A phenylalanine on a loop marked one side of the site, which ran across strands and loops to a group of helices. The target was the rRNA small subunit methyltransferase F RNA-binding PUA-like domain-containing protein of a Candidatus Woesearchaeota archaeon, and the binder was a 91-residue minibinder. All structures and effects on binding were computed, not measured.

Target sequence: MSGLRNLKVLKSKEVKEIKQLIEKQFGAVVEGNLVFFLNTKENKIFISNQDIGLINFNDFNVNSIGLYLGELYNNEFRPSVEGAQLIAKTATKNILEVSREEALQYLQGKDIEKQTELQGFIILKCGSDIIGSTRKKEGKLLNFFPKQRRLPESVA

Starting binder: RLSPTAELVEDTAPRFPLAERFVRPDDEKPGVTVRLTRPTGETSEDFVPLPPPPVISRILRIRIRLEIDGRERELEVLRSPADRSIDIEPR

The two are predicted to dock like this:
């Protein structure tokens, strides 16, 4: 299964709704001439440049041409690692600084034991690094860092 | 003959102040596999090496140059370094 078969190109109304979620949650504006796609099987949002990402060569399709931005979840938007980086560029809220030790635990795939008054999805920052996103649950910050990108537990 | 090449173009839009503090262990050579299927049904595959991705990766803009049936084509794509393949197929 390749190409654009699993991706729906979103219309201006649908893009507006996603941008409104991002603005409400993070106070952020996703800039640029971007085309948005929805993977309807996984509820994942991808973006590409308008100039290249959707323009097939005359005779060809290019699959997997978009950048994964985040996932729609219960009428909220959960940023991907790279989506968090884009959103953090203009975000005015729901950014949480973590220590180097907490960042390492997150990158290893662990929940972070940390208190916050922030609600909803939260973008994690360690210094100048945007690490990814989380959500508070039962006194801890949930780990959404992708399994295949995790650091080993023995990293010292 | 297929001669895909990819080159890292600096992030042009959007831009990020990225810092590489951790390097992910890699099971294989870092890079992207480019697969091209021509209208004749002929399939070519090549591996385009890229720098090892950090765990906290930047958003990449990658320029890919292809020769298809004697015609040179060029495209640029936004990628995470975690993306491992790009497939180009006939319509």
């Amino acid at each position: 299964m390749s190409g654009l078969r699993n991706l729906k190109v979103l219309k201006s109304k649908e893009v507006k709704e996603i941008k409104q979620l991002i603005e409400k949650q993070f106070g952020a504006v996703v800039e640029g001439n971007l085309v948005f796609f929805l993977n309807t099987k996984e509820n994942k949002i991808f973006i590409s440049n308008q100039d290249i990402g959707l323009i097939n060569f005359n005779d060809f399709n290019v699959n997997s041409i978009g950048l994964y931005l985040g996932e729609l979840y219960n009428n909220e938007f959960r940023p991907s690692v790279e989506g968090a980086q884009l959103i953090a560029k203009t975000a005015t809220k729901n950014i949480l600084e973590v220590s180097r030790e907490e960042a390492l635990q997150y990158l290893q795939g662990k929940d972070i034991e940390k208190q916050t008054e922030l609600q909803g999805f939260i973008i994690l920052k360690c210094g100048s690094d945007i690490i990814g996103s989380t959500r508070k649950k039962e006194g801890k910050l949930l780990n959404f860092f992708p399994k295949q990108r995790r650091l080993p537990e023995s990293v010292a | 003959r297929l001669s895909p090449t990819a080159e890292l173009v600096e992030d042009t839009a959007p831009r990020f102040p990225l810092a590489e503090r951790f390097v992910r262990p890699d099971d294989e050579k870092p890079g992207v596999t480019v697969r091209l299927t021509r209208p004749t049904g002929e399939t070519s595959e090549d591996f385009v090496p890229l720098p090892p991705p950090p765990v906290i990766s930047r958003i990449l803009r990658i320029r890919i140059r292809l020769e298809i049936d004697g015609r040179e084509r060029e495209l640029e794509v936004l990628r995470s370094p975690a993306d491992r393949s790009i497939d180009i197929e006939p319509r």

Every swap was made in the binder, and the residues it touched belong to the target.

The first trial combined I59K, A82Y and I88W. Strand residue I59 had packed against the target's L67, E82 and L86, A82 against R149, and I88 against F60 and V62. Relative to the starting design, predicted affinity was lowered. No reliable complex emerged, perhaps because of the charge placed among leucines or the two bulky rings.

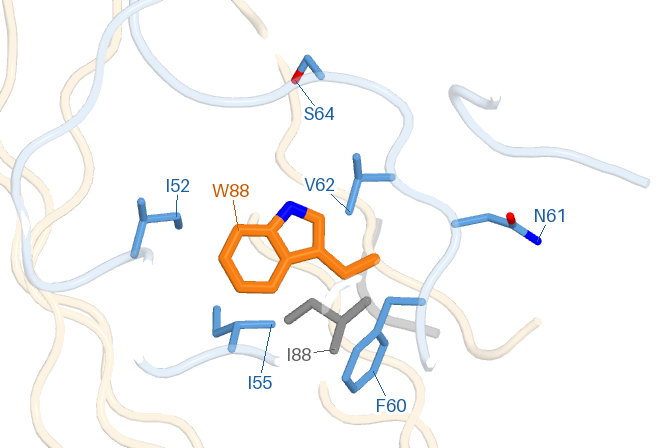
I88W near target F60 and V62, with the old side chain gray, the new one orange and target residues blue. Only one of the repeated predictions is pictured each time, with dashes for its possible hydrogen bonds; the text follows the consensus of the predictions, so the two can differ.

Trial 2 made the loop swap I56F, where isoleucine had touched L107 and I131. Binding was expected to increase, and the swap was kept. F56 retained L107 and took over a backbone hydrogen bond to R149 from the binder's V55. The ring may have suited this hydrophobic patch, although the contacts alone did not explain the gain.

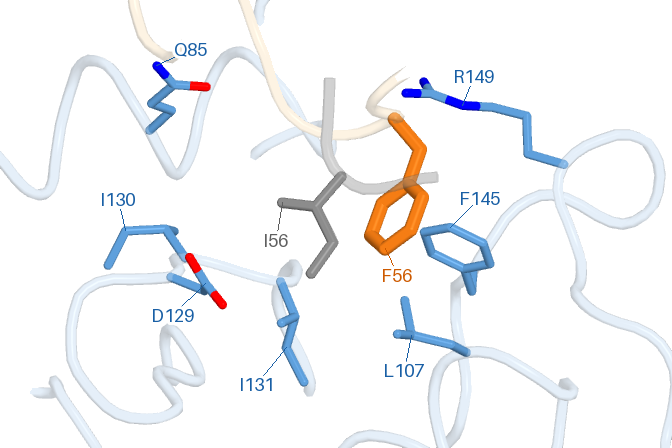
I56F with target L107, I131 and R149.

Trial 3 brought together L36K, F56Y and I59P. L36 had rested on F60, F56 on L107, and I59 on L67, E82 and L86. The modelled association seemed to deteriorate, with no dependable placement of the binder. Two swaps added polarity at hydrophobic contacts and the third put proline in a strand, so any could have been responsible.

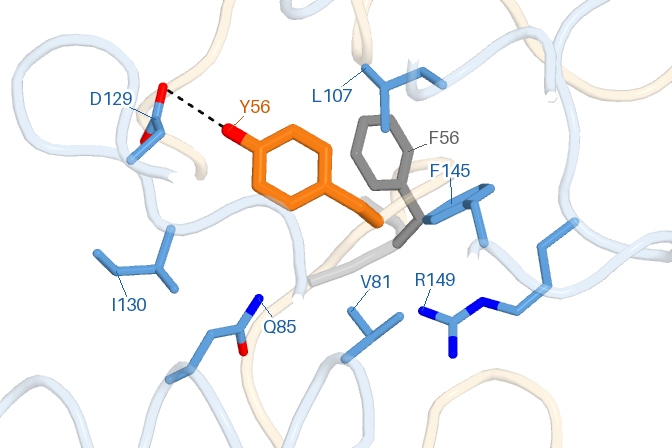
F56Y with target Q85, L107 and R149.

Trial 4 introduced L66M, R73S and P81R. L66 had packed on F57, R73 had hydrogen-bonded to the backbone of N56, and P81 had grazed E82. In prediction, this variant underperformed the best design so far. Its position on the target was uncertain, leaving the cause unresolved.

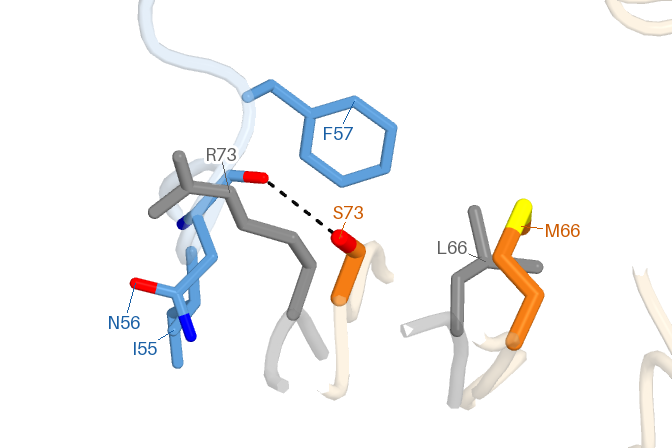
R73S and L66M near target N56 and F57.

Trial 5 made I59L alone, at the contact with L67, E82 and L86. Predicted affinity decreased sharply, and no credible complex formed. Because leucine and isoleucine are equally large and similarly hydrophobic, the position probably depended on side-chain shape.

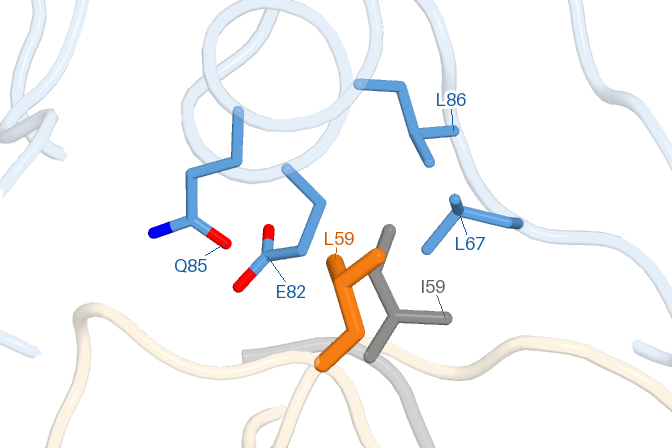
I59L with target L67, E82 and L86.

Trial 6 combined L36K, E89A and R91M. L36 had touched F60, while E89 and R91 had paired through their backbones with N61 and D59, and R91 had also hydrogen-bonded to N61. Computed affinity was greatly lowered, and the binder found no settled position. Lysine beside F60, or the loss of arginine's polar group, may have disturbed this edge.

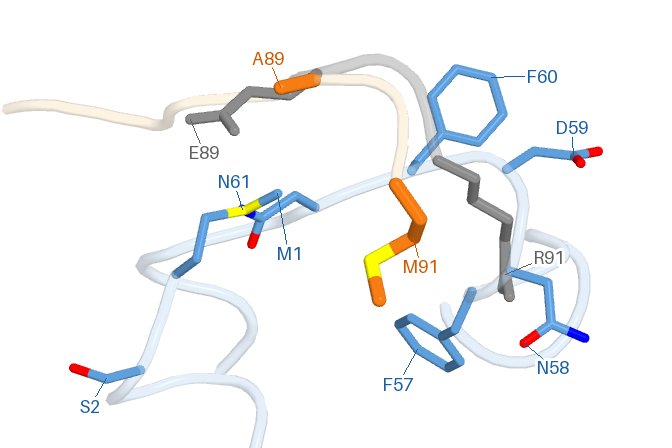
R91M and E89A along target D59, F60 and N61.

Trial 7 carried L18M, F56L, I68V and E89D. The original residues had contacted C126, L107, F60 and N61, respectively. Binding was expected to decrease. M18 shifted to R100, L56 touched L107, I131 and F145 but lacked the bond to R149, and the other two kept their partners. The binder's F22 also left L104, so several small losses may have accumulated.

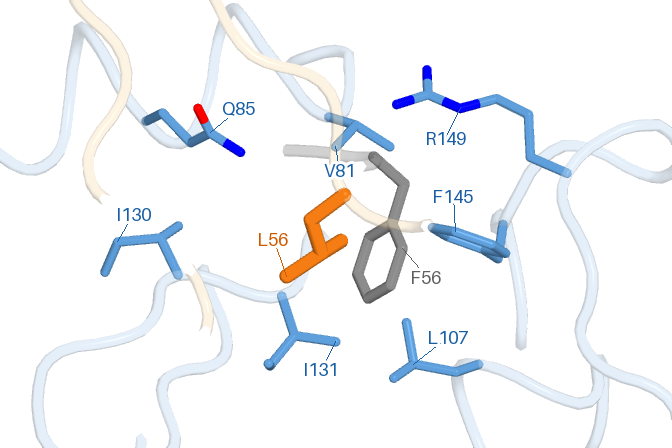
F56L with target L107, I131 and F145.

Trial 8 introduced A13L, E74K, L78E and I86N. A13 and E74 had no lasting target contact, while L78 had brushed N49, G66 and L67, and I86 had brushed V62 and N63. The predicted association deteriorated severely, leaving no trustworthy complex. Making two hydrophobic strand residues polar might have destabilized the binder itself.

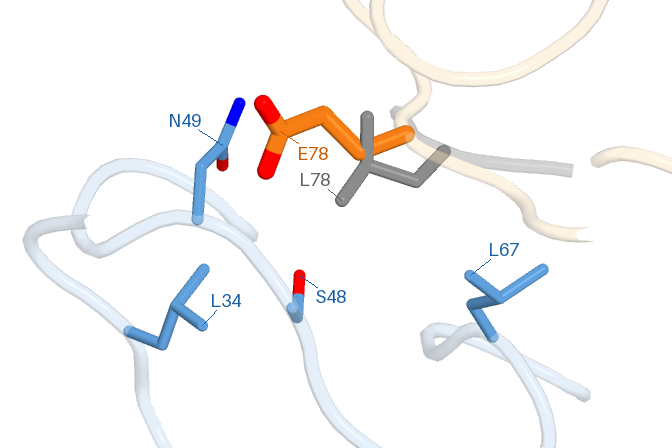
L78E, laid onto the earlier design's pose, near target N49 and L67.

Trial 9 made R58H, L66I and A82I. The backbone of R58 had bonded to Q85, L66 had packed on F57, and A82 on R149. The variant was predicted to underperform the best design so far. I82 stayed on R149, but H58 and I66 made only glancing contacts, which plausibly explained the decline.

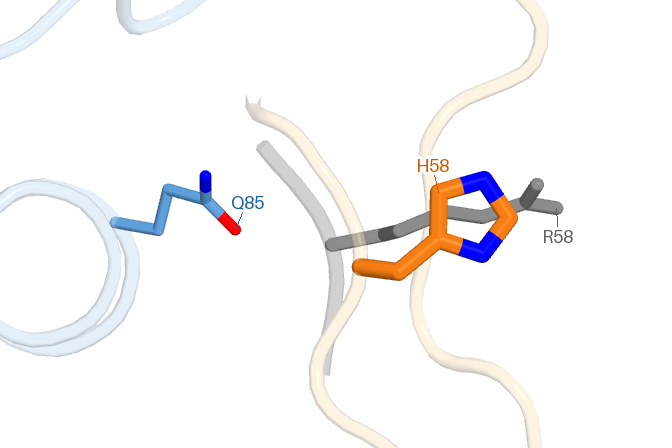
R58H beside target Q85.

Trial 10 combined S57G, L75F and V77Q. S57 had hydrogen-bonded to the backbone of I130, and strand residues L75 and V77 had touched F57 and I52. Predicted affinity increased, and all three were carried forward. F75 spread across I52, I55 and V62, Q77 bonded to S64, and G57 only grazed Q85. A ring over aliphatic side chains was an attractive explanation, though no swap was isolated.

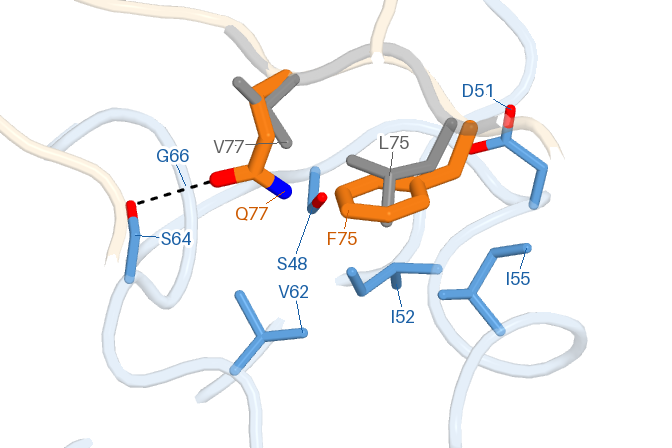
L75F and V77Q with target I52, I55, V62 and S64.

Trial 11 introduced F16G, P17E, Q77L and P90V. F16 had lain on S128 and D129, P17 had no steady partner, Q77 had bonded to S64, and P90 had skimmed D59 through N61. Computed affinity was neither raised nor lowered appreciably, so none was adopted. G16 bonded to D129 through its backbone, E17 formed a salt bridge with R100, L77 touched I52, and V90 reached F60. The binder's L36 and P39 left F60, possibly offsetting these gains.

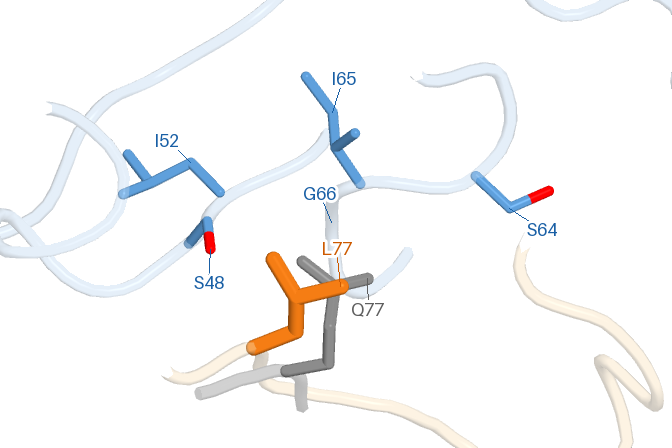
Q77L with target I52 and S64.

Trial 12 made F56P, L78I and S80D. F56 had packed on L107, D129 and I131, L78 had lightly touched L67 and its surroundings, and S80 had rested on E82. Binding was expected to fall steeply, and no convincing complex remained. Removing the ring and placing an acid beside E82 were both plausible causes.

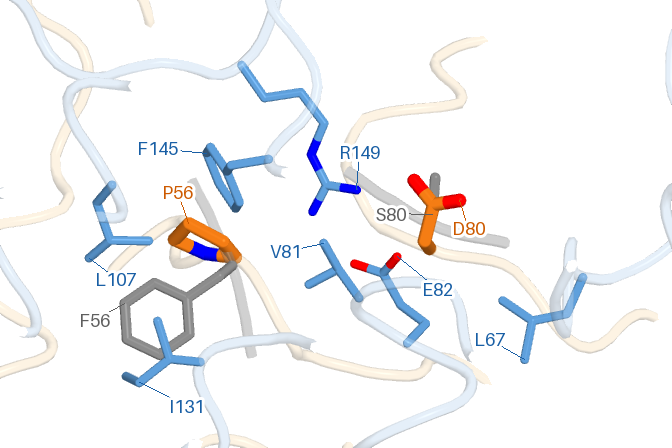
F56P and S80D with target E82, L107 and I131.

Trial 13 combined F16G, R24V, D46S and P90I. F16 had covered S128 and D129, P90 had skimmed D59 through N61, and R24 and D46 had no steady partners. The modelled association seemed to improve, and all four were kept. G16 bonded to D129 through its backbone, I90 packed on F60, and the binder's R61 and R73 gained salt bridges to D51 and D59. Similar contacts at 16 and 90 had brought no net gain in trial 11, so the credit could not be assigned.

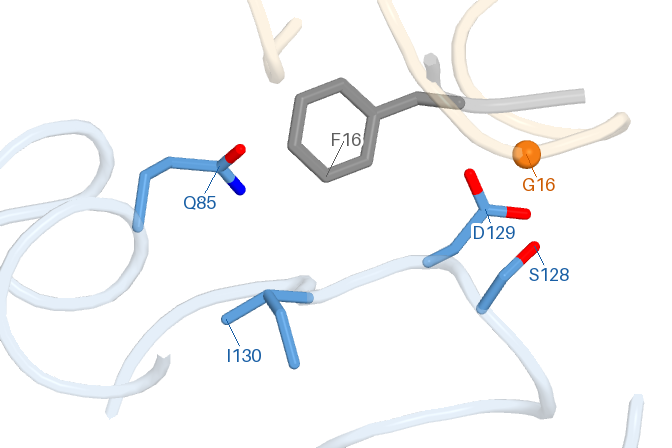
F16G with target S128 and D129.

Trial 14 made F75I alone, where the ring now lay on L54 and I55. The variant was predicted to underperform the best design so far. I75 kept only I55, and the binder lost contacts with D51 and S48. The ring's greater reach probably helped to seat this strand.

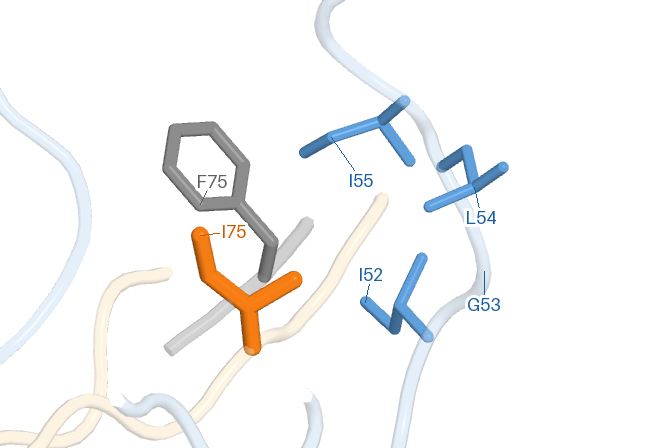
F75I with target L54 and I55.

Trial 15 introduced F56P, L78I and E89R. F56 had spanned L107, D129, I130, I131 and F145, L78 had contacted S48 and paired with L67, and E89 had paired with N61. Predicted affinity decreased. Both backbone pairings survived, but I78 lost S48 and P56 touched only L107, suggesting that proline covered too little of the patch.

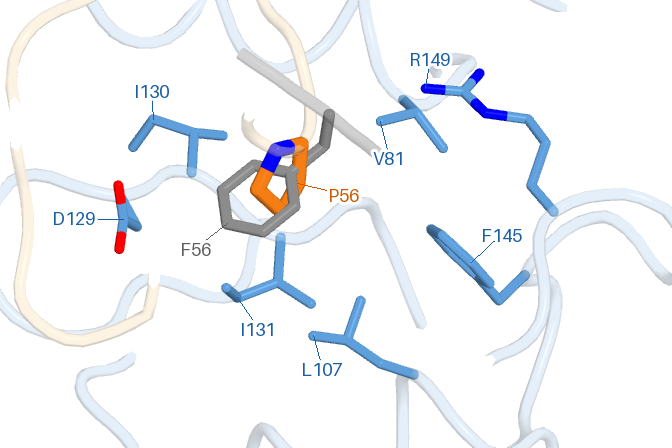
F56P with target L107, I131 and F145.

Trial 16 combined F56L, R61L and E89I. F56 had covered the patch around L107, R61 had formed a salt bridge with D51, and E89 had paired with N61. Computed affinity was essentially unchanged, and the swaps were not retained. L56 held L107, D129 and I131 and bonded to R149, L61 touched N49, and I89 preserved the pairing. Leucine apparently sufficed at 56 in this setting.

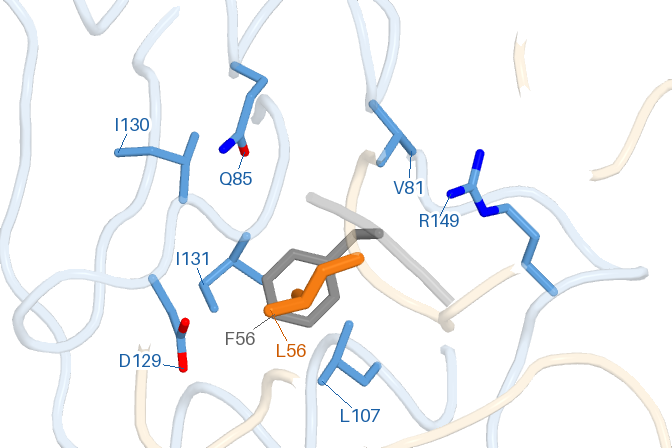
F56L with target L107, I131 and R149.

Trial 17 made G16N, I59T, E74F and F75I. G16 had bonded to D129, I59 had packed on L67, E82 and L86, E74 had grazed I52, and F75 had covered L54 and I55. Binding was expected to decrease greatly. N16 touched D129 without the bond, T59 kept only L67, F74 found no partner, and I75 kept only I55. The smaller, polar threonine probably compounded the cost already seen for F75I.

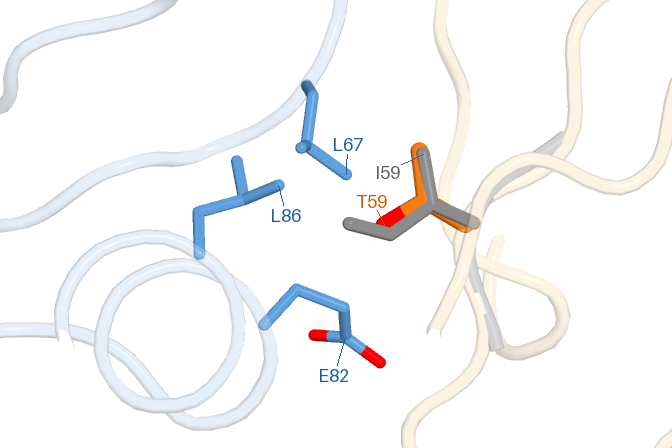
I59T with target L67, E82 and L86.

Trial 18 introduced R21E, R73Y and A82L. Helix residue R21 had sat near the like-charged R100, R73 had touched F60 and formed a salt bridge with D59, and A82 had packed on R149. The predicted association improved, and the swaps were kept. E21 formed a salt bridge with R100, Y73 retained F60 but not D59, and L82 stayed on R149. Turning repulsion into attraction likely helped, though it was not tested alone.

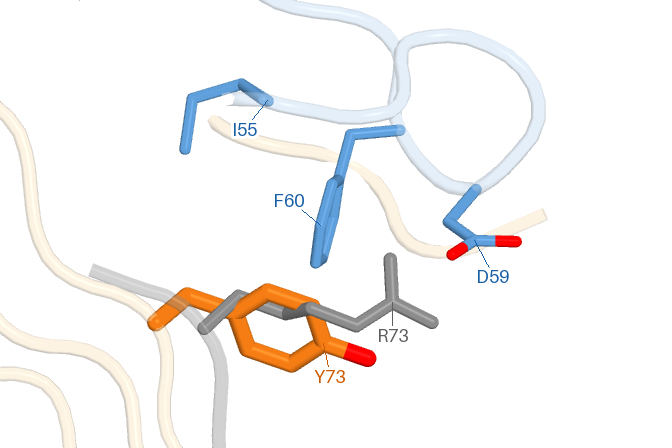
R73Y with target D59 and F60.

That variant was the best overall, with a confidently modelled interface and far better predicted binding than the start. It carried F16G, R21E, R24V, D46S, I56F, S57G, R73Y, L75F, V77Q, A82L and P90I.

Final binder: RLSPTAELVEDTAPRGPLAEEFVVPDDEKPGVTVRLTRPTGETSESFVPLPPPPVFGRILRIRIRLEIDGREYEFEQLRSPLDRSIDIEIR

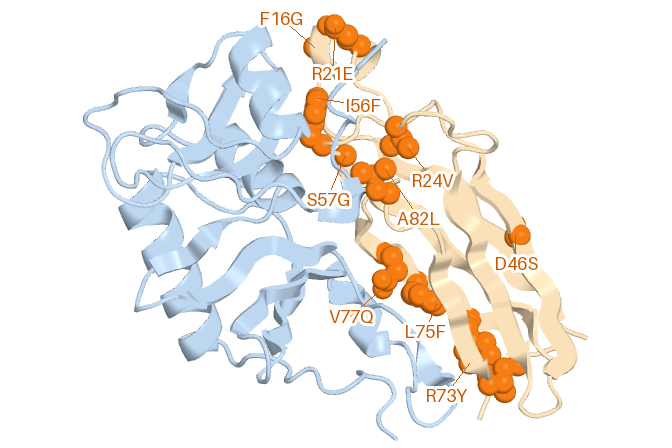
The final complex, with the target pale blue, the binder pale orange and changed side chains as orange spheres.

The predictions favored three hydrophobic anchors on the binder: isoleucine at 59 against L67 and L86, phenylalanine at 56 against L107 and I131 (with leucine tolerated in one combination), and phenylalanine at 75 against I52 and I55. Around the target's F60, the best design placed nonpolar or aromatic side chains at 66, 68, 73, 88 and 90, while binder residues 87, 89 and 91 paired through their backbones with N63, N61 and D59. An acid at 21 facing R100 was favored as part of a combination. The clearest swaps to avoid were I59L and F75I. On evidence from combined swaps only, the predictions also disfavored polar residues or proline at 59, proline at 56 and lysine at 36.